# Designing a nanobody against an MmcQ-like protein

Target, an MmcQ-like protein from Actinomycetes: MTDRPDVPDPWIDRLDATLTAFPECYQERAWTGVRWSVRGSTVAHVFGGEDGRFRITFRAEPDELHALEHLGEPYFRAGWGANVVGMLLAEGTDWQELTELLTDSYCIQAPGALAALVERGPAEMSSDR

Starting nanobody, numbered sequentially: QLQLVESGGGLVQPGGSLRLSCEASGFTFSGHKMAWYRQAPGKQRELVAFIFSSGSTRYADSVKGRFTISRDNAKNTVYLQMNSLRPEDTAIYYCAKLVYSPSGRARWYWGKGTPVTVSS

Computed backbone of the complex, before any changes:
Amino acid sequence: MTDRPDVPDPWIDRLDATLTAFPECYQERAWTGVRWSVRGSTVAHVFGGEDGRFRITFRAEPDELHALEHLGEPYFRAGWGANVVGMLLAEGTDWQELTELLTDSYCIQAPGALAALVERGPAEMSSDR
Amino acid sequence: QLQLVESGGGLVQPGGSLRLSCEASGFTFSGHKMAWYRQAPGKQRELVAFIFSSGSTRYADSVKGRFTISRDNAKNTVYLQMNSLRPEDTAIYYCAKLVYSPSGRARWYWGKGTPVTVSS
Repeated sequence: MTDRPDVPDPWIDRLDATLTAFPECYQERAWTGVRWSVRGSTVAHVFGGEDGRFRITFRAEPDELHALEHLGEPYFRAGWGANVVGMLLAEGTDWQELTELLTDSYCIQAPGALAALVERGPAEMSSDR
Repeated sequence: QLQLVESGGGLVQPGGSLRLSCEASGFTFSGHKMAWYRQAPGKQRELVAFIFSSGSTRYADSVKGRFTISRDNAKNTVYLQMNSLRPEDTAIYYCAKLVYSPSGRARWYWGKGTPVTVSS
């Protein structure tokens, strides 16, 4: 028997509304909590921890992950991989901030053709750099 | 063409204040996260502050309570208000944006930087 709390249904509903709006992104049950995936790749995973706090994990590019980890709470490095970051969730969570990060996670995990359907604002890169 | 142009740096006494500006162009400014980094002599660049497109802000511990990042989407400008400056804040300050190559790899794109010196 685990002491991990169930994530509140209103938070799951909010995340679902955001994440399933992405092309081919779908909700599925995980061992603990709920996750959203695109073509078998996990975009986000929300769950309760043994500390009684809730968290969501998602993908970030290494430079962004390093920046978020450096800033500290609510962010943390969530795994052994270079690309997994976590955010503690609470009543005061900035859901717009999280939506922006989840959009980036989707674009990382999705095939390029699907990611191209989501506005991300790719920067113009000079070939002489 | 992507451009980030910093200004507002200078020489200031300890305890003083400066306001840095970064004018951005070549992308849809209002939809992007922006950052300030700094690099002191002989040290690696370090994150100072981060602002999301929503206006939400985060700060490195070394500057919390003293520095404020903000944005004005109508002017395509991000600001860094620096108060209670200390000699260890001496650095070149860079405005930064994450950019993605065609291969999908992300890296920080930097402005030219604006030097800040905090000295008696």

All structures and binding outcomes here are computed predictions, not experimental measurements.

## CDR1, CDR2 and the acidic helices

Q: The binder's K33 forms salt bridges with target E64 and D104, its S53 hydrogen-bonds to target E100, and its F27 and P102 make no lasting contact. Is binding better after F27Y/K33R/S53Y/P102A, or not?

A: Far better, the prediction says, so this becomes the incumbent, the best design so far and the base for further mutations. In a shifted pose, R33 bridges target E64, E100 and D104. Y27 rests against target A123, E124 and M125, Y53 lies against E100, and A102 grazes A116. Arginine's broad charged tip plausibly suits the clustered acids, though this step isolates no mutation.

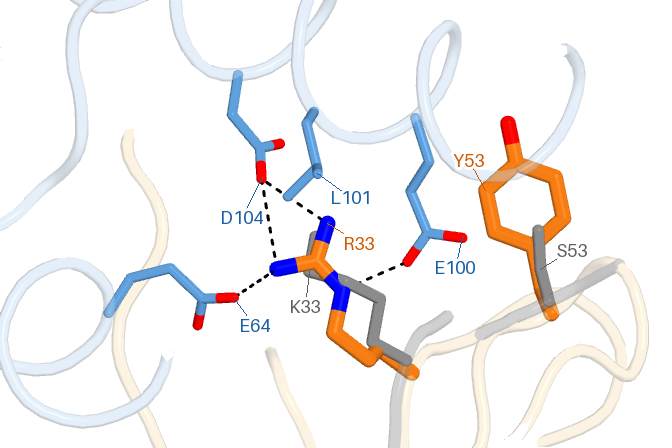
K33R/S53Y by target E64, E100 and D104, with old side chains gray, new ones orange and target residues blue. In every panel, a dashed line is a polar contact in that particular model; the text follows the consensus of the predictions, so the two can differ.

Q: Binder R58 lies against target L71 and P74 and pairs with E97, while binder V99 grazes target E124. Would you expect R58L/V99I to help engagement?

A: No, it should hinder it severely, and no reliable pose emerges. Leucine cannot keep the salt bridge, a likelier cause than the conservative V99I.

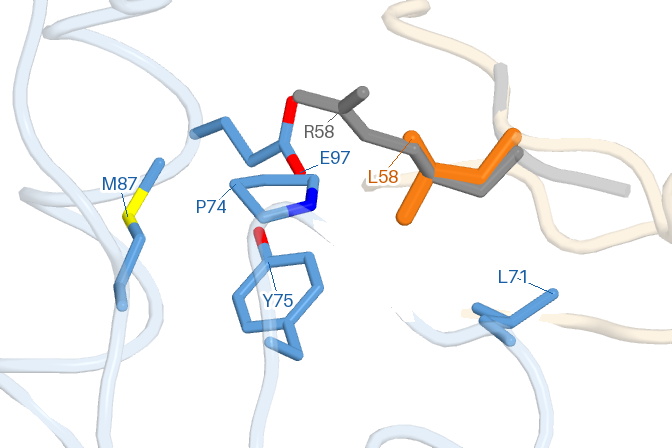
R58L near target L71, P74 and E97.

Q: Binder S54 touches target Q96, and binder S56 hydrogen-bonds to target E97. Claim: S54R/S56N and the incumbent bind about equally. True or false?

A: False; the variant is predicted to bind worse. R54 still touches Q96 and N56 still bonds to E97, but binder W108 loses its hydrogen bond to target E64. Larger side chains here may unsettle distant contacts.

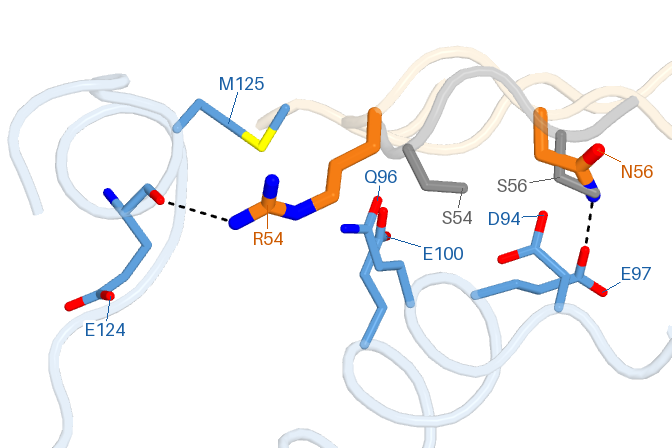
S54R/S56N beside target D94, Q96, E97 and E100.

Q: Binder Y27 rests on target A123 through M125, and binder R58 pairs with target E97. Does Y27W/R58S improve binding, or not?

A: It does not. Predicted binding is far worse, with no dependable pose. Serine lacks arginine's reach and charge, which again points to position 58, although W27 may contribute.

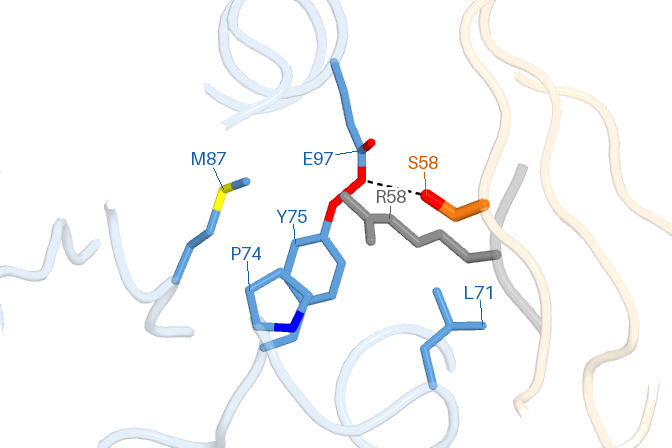
R58S near target L71, P74 and E97.

## The central face and neighboring CDR3

Q: Binder S54 and S56 contact target Q96 and E97. Binder L98 brushes target E64 and D104, and binder Y100 hydrogen-bonds to target R120. Should S54G/S56D/L98F/Y100W help?

A: No, it is expected to hurt badly, and the binder cannot be placed with confidence. D56 may be repelled by E97, and W100 lacks tyrosine's hydroxyl, but the causes cannot be separated.

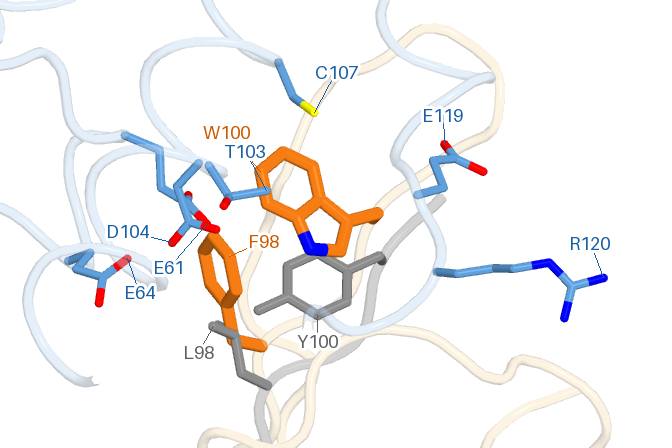
L98F/Y100W near target E64, D104 and R120.

Q: Binder S54 touches target Q96, and binder R105 forms a salt bridge with target E61. Claim: S54V/R105N leaves binding about the same. True or false?

A: False; computed binding is worse. V54 keeps the Q96 contact, but N105 only skims E61, and binder Y100 and W108 lose hydrogen bonds. The missing charge pair is a plausible cause.

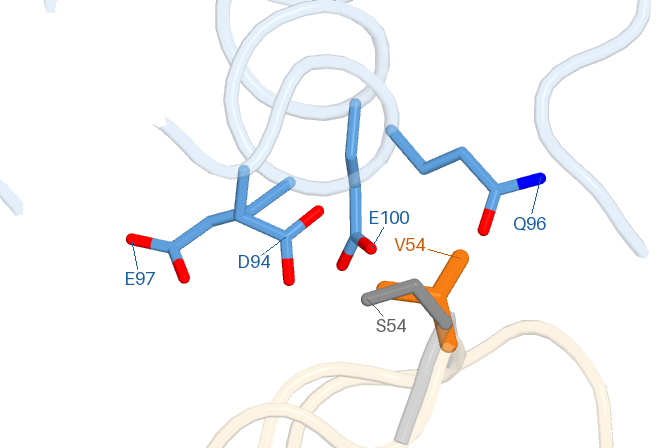
S54V beside target Q96 and E97.

Q: Binder R33 bridges the acid cluster, and its F52 lies on target E97, E100 and L101. Binder Y100 bonds to target R120, and binder A102 grazes target A116. Is binding better after R33M/F52W/Y100V/A102L?

A: No, it is modelled as far worse, without a trustworthy pose. Methionine cannot form salt bridges, and tryptophan may crowd position 52, though any of these mutations could contribute.

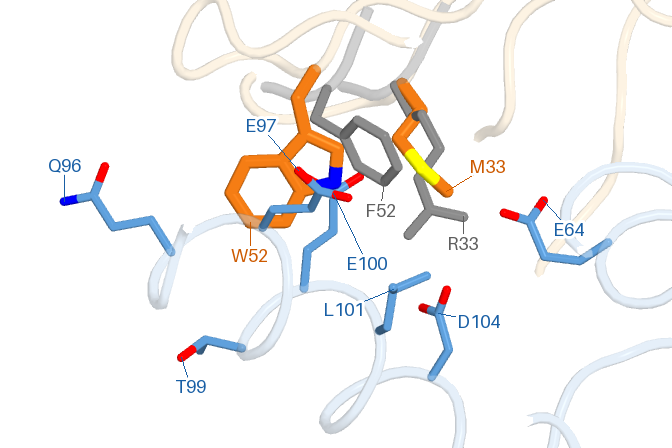
R33M/F52W, laid onto the earlier pose, by target E64, E100, L101 and D104.

Q: Binder F50 covers target E64, A67, L68 and L71, and binder R58 pairs with target E97. Binder K97 grazes target E124, while binder Y109 has no stable partner. Would you expect F50D/R58H/K97F/Y109W to help?

A: No, it should greatly hinder engagement, and the pose is unresolved. Aspartate probably fits poorly on a largely nonpolar patch beside an acid, and histidine is shorter than arginine and usually uncharged.

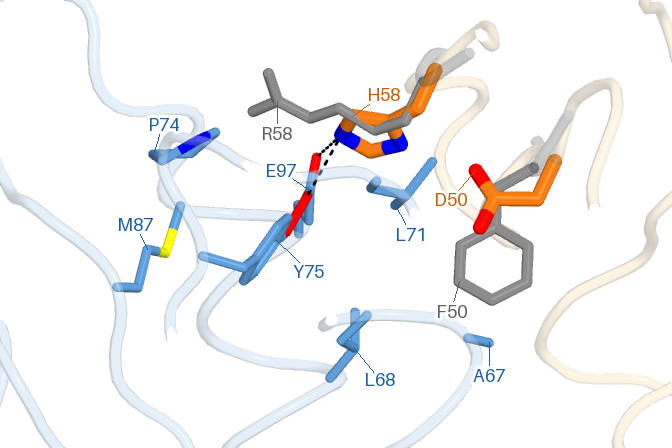
F50D/R58H near target L68, L71 and E97.

Q: Binder S56 hydrogen-bonds to target E97, and binder R105 pairs with target E61. Claim: S56V/R105P binds about as well as the incumbent. True or false?

A: False; predicted binding is far worse. V56 touches target D94 and E97 without hydrogen bonding, P105 hardly reaches E61, and binder F50, Y53 and Y100 lose contacts. Both mutations remove polar partners for target acids, which likely costs binding.

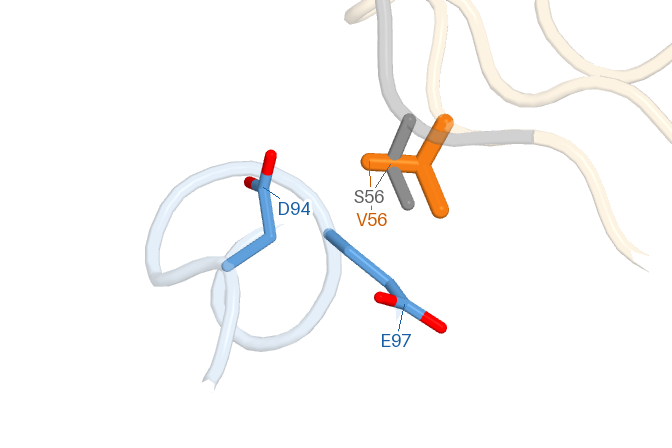
S56V beside target D94 and E97.

Q: Binder R33 bridges the acid cluster, its Y53 and S54 touch target E100 and Q96, and its T28 has no lasting contact. Is T28N/R33E/Y53F/S54F an improvement, or not?

A: It is not. Computed binding is far worse, and no convincing pose appears. E33 would face the target's acids, making repulsion the leading suspect.

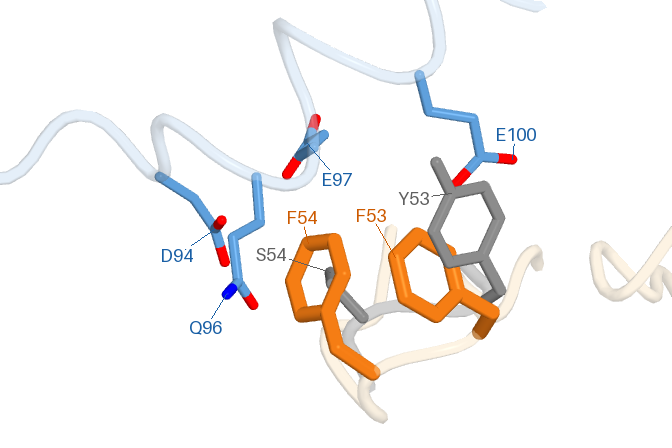
Y53F/S54F, laid onto the earlier pose, near target Q96 and E100.

## The target's C-terminal loop and the CDR2 aromatics

Q: Binder Y27 rests on target A123 through M125, and binder Y53 meets target E100 through packing and a backbone hydrogen bond. Claim: Y27F/Y53A and the incumbent bind about equally. True or false?

A: True, about equally by prediction, and the incumbent stays. F27 moves to target P122, and A53 keeps the backbone bond. Neither tyrosine seems essential, which hints that K33R mattered in the first step.

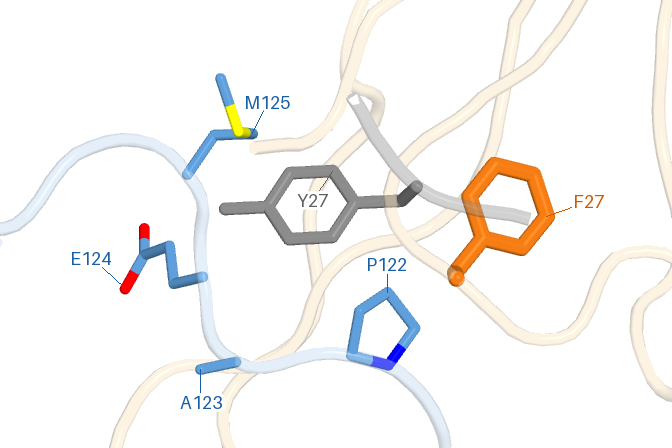
Y27F beside target P122 through M125.

Q: Binder Y53 contacts target E100, and binder G104 makes a backbone hydrogen bond to target R120. Would you expect Y53A/G104R to help?

A: Yes, it should help, and both mutations enter the incumbent. The backbone bonds persist, while R104 lies along target C107, A115, A116 and R120 and hydrogen-bonds to the G121 backbone. Since Y53A was tolerated alongside Y27F, the arginine's added contacts are the likelier source of the gain.

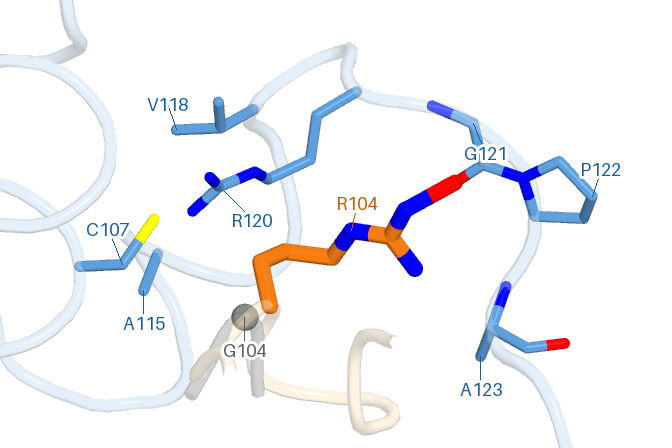
G104R among target C107, A115, R120 and G121.

Q: Binder F50 covers target E64, A67, L68 and L71, and binder F52 covers target E97, E100 and L101. Is binding better after F50L/F52Y, or not?

A: No, it is predicted to be far worse. The pose shifts, and L50 scarcely reaches L68 and L71. Y52 keeps its packing and bonds to target Y75, but binder S54 and S56 lose hydrogen bonds. Losing the ring at 50, accommodating a hydroxyl at 52, or both may unseat CDR2.

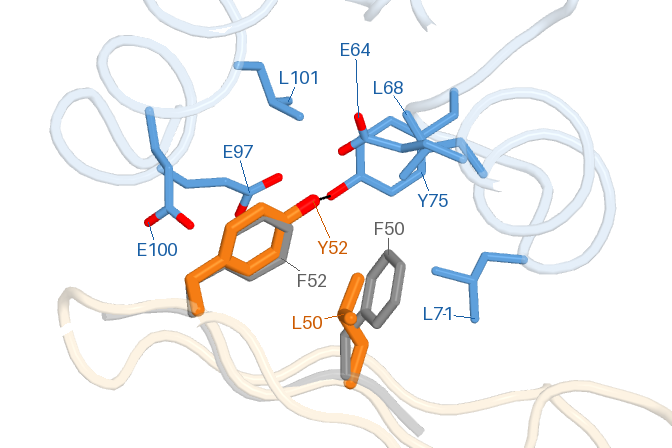
F50L/F52Y near target L68, L71, Y75 and L101.

Q: Binder F29 has no steady partner, while binder F50 spans the patch from target E64 to L71. Should F29I/F50Y aid engagement?

A: Yes, it is expected to, and this becomes the incumbent. Y50 stays against E64 and L71 and adds a hydrogen bond to E64. A ring with a donor for that acid probably explains the gain. I29 makes no lasting contact but could act indirectly.

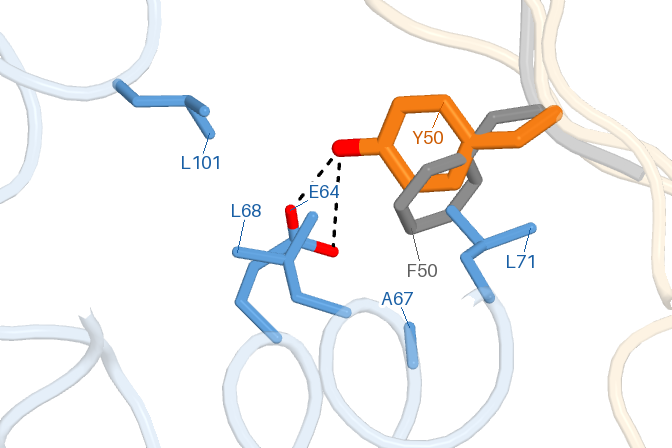
F50Y beside target E64, L68 and L71.

Q: Binder R33 bridges the acid cluster, and binder R104 reaches target C107, A115, A116, R120 and G121. Claim: R33S/R104G binds about as well as the incumbent. True or false?

A: False; modelled binding is far worse, and the pose is uncertain. Such small residues presumably cannot replace the arginines' salt bridges and packing, though each mutation's share is unknown.

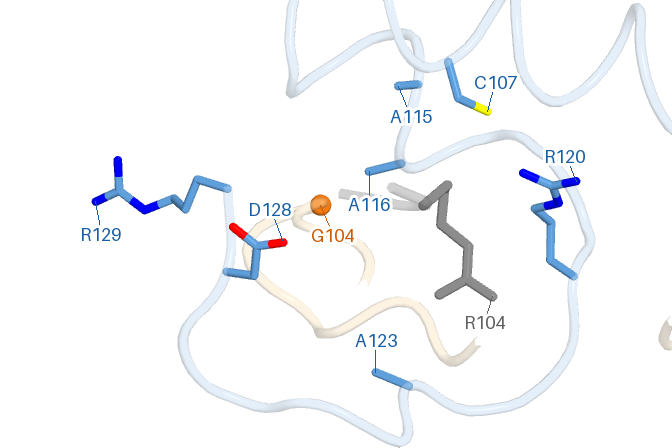
R104G, laid onto the earlier pose, near target C107, A116 and R120.

Q: Binder Y59 grazes target L71, and binder S101 touches target M125 and D128. Binder A102 skims target A116 and A123, and binder R104 grips the area around target R120. Is binding better after Y59N/S101K/A102V/R104E?

A: No, it is predicted to be worse. The pose shifts, N59 still grazes L71, and K101, V102 and E104 hold no stable contacts. Glutamate finds no pairing with R120, suggesting that position 104 depends more on reach and backbone bonding than on opposite charge.

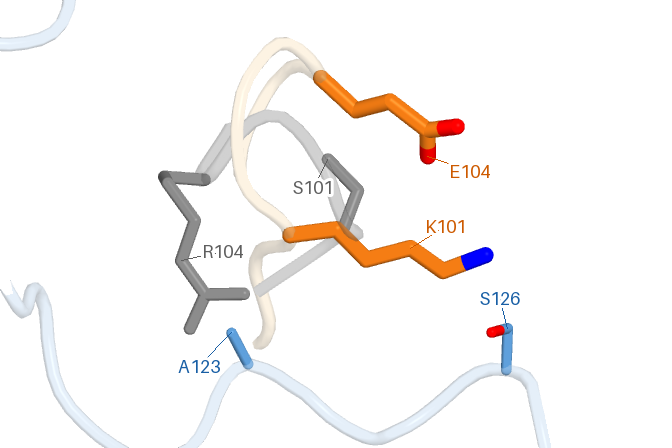
S101K/R104E near target A123 and S126, with the old binder laid onto the new pose.

## The whole interface

The best design carries F27Y/F29I/K33R/F50Y/S53A/P102A/G104R and is predicted to bind far better than the start, with a confidently modelled interface.

Its sequence: QLQLVESGGGLVQPGGSLRLSCEASGYTISGHRMAWYRQAPGKQRELVAYIFASGSTRYADSVKGRFTISRDNAKNTVYLQMNSLRPEDTAIYYCAKLVYSASRRARWYWGKGTPVTVSS

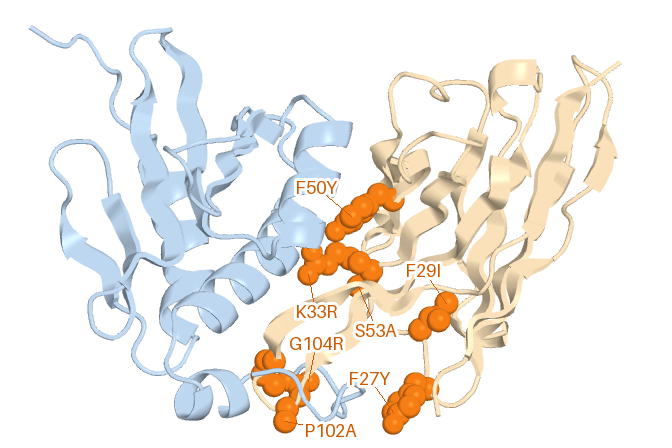
The final complex, with the target pale blue, the binder pale orange and changed side chains as orange spheres.

The predictions favor binder arginines facing the target's acids: R33 at E64, E100 and D104, R58 at E97, and R105 at E61. Binder R104 adds packing and backbone bonds around target R120 and G121. Against the helices, they favor the binder's aromatic Y50 and F52, with small, polar S54 and S56 alongside. Binder positions 27 and 53 appear more tolerant.

They disfavor removing those arginines, placing acids at binder positions 33, 50, 56 or 104, losing the ring at 50, and enlarging 52, 54 or 56. Because the mutations always came in groups, these single-position preferences remain inferences.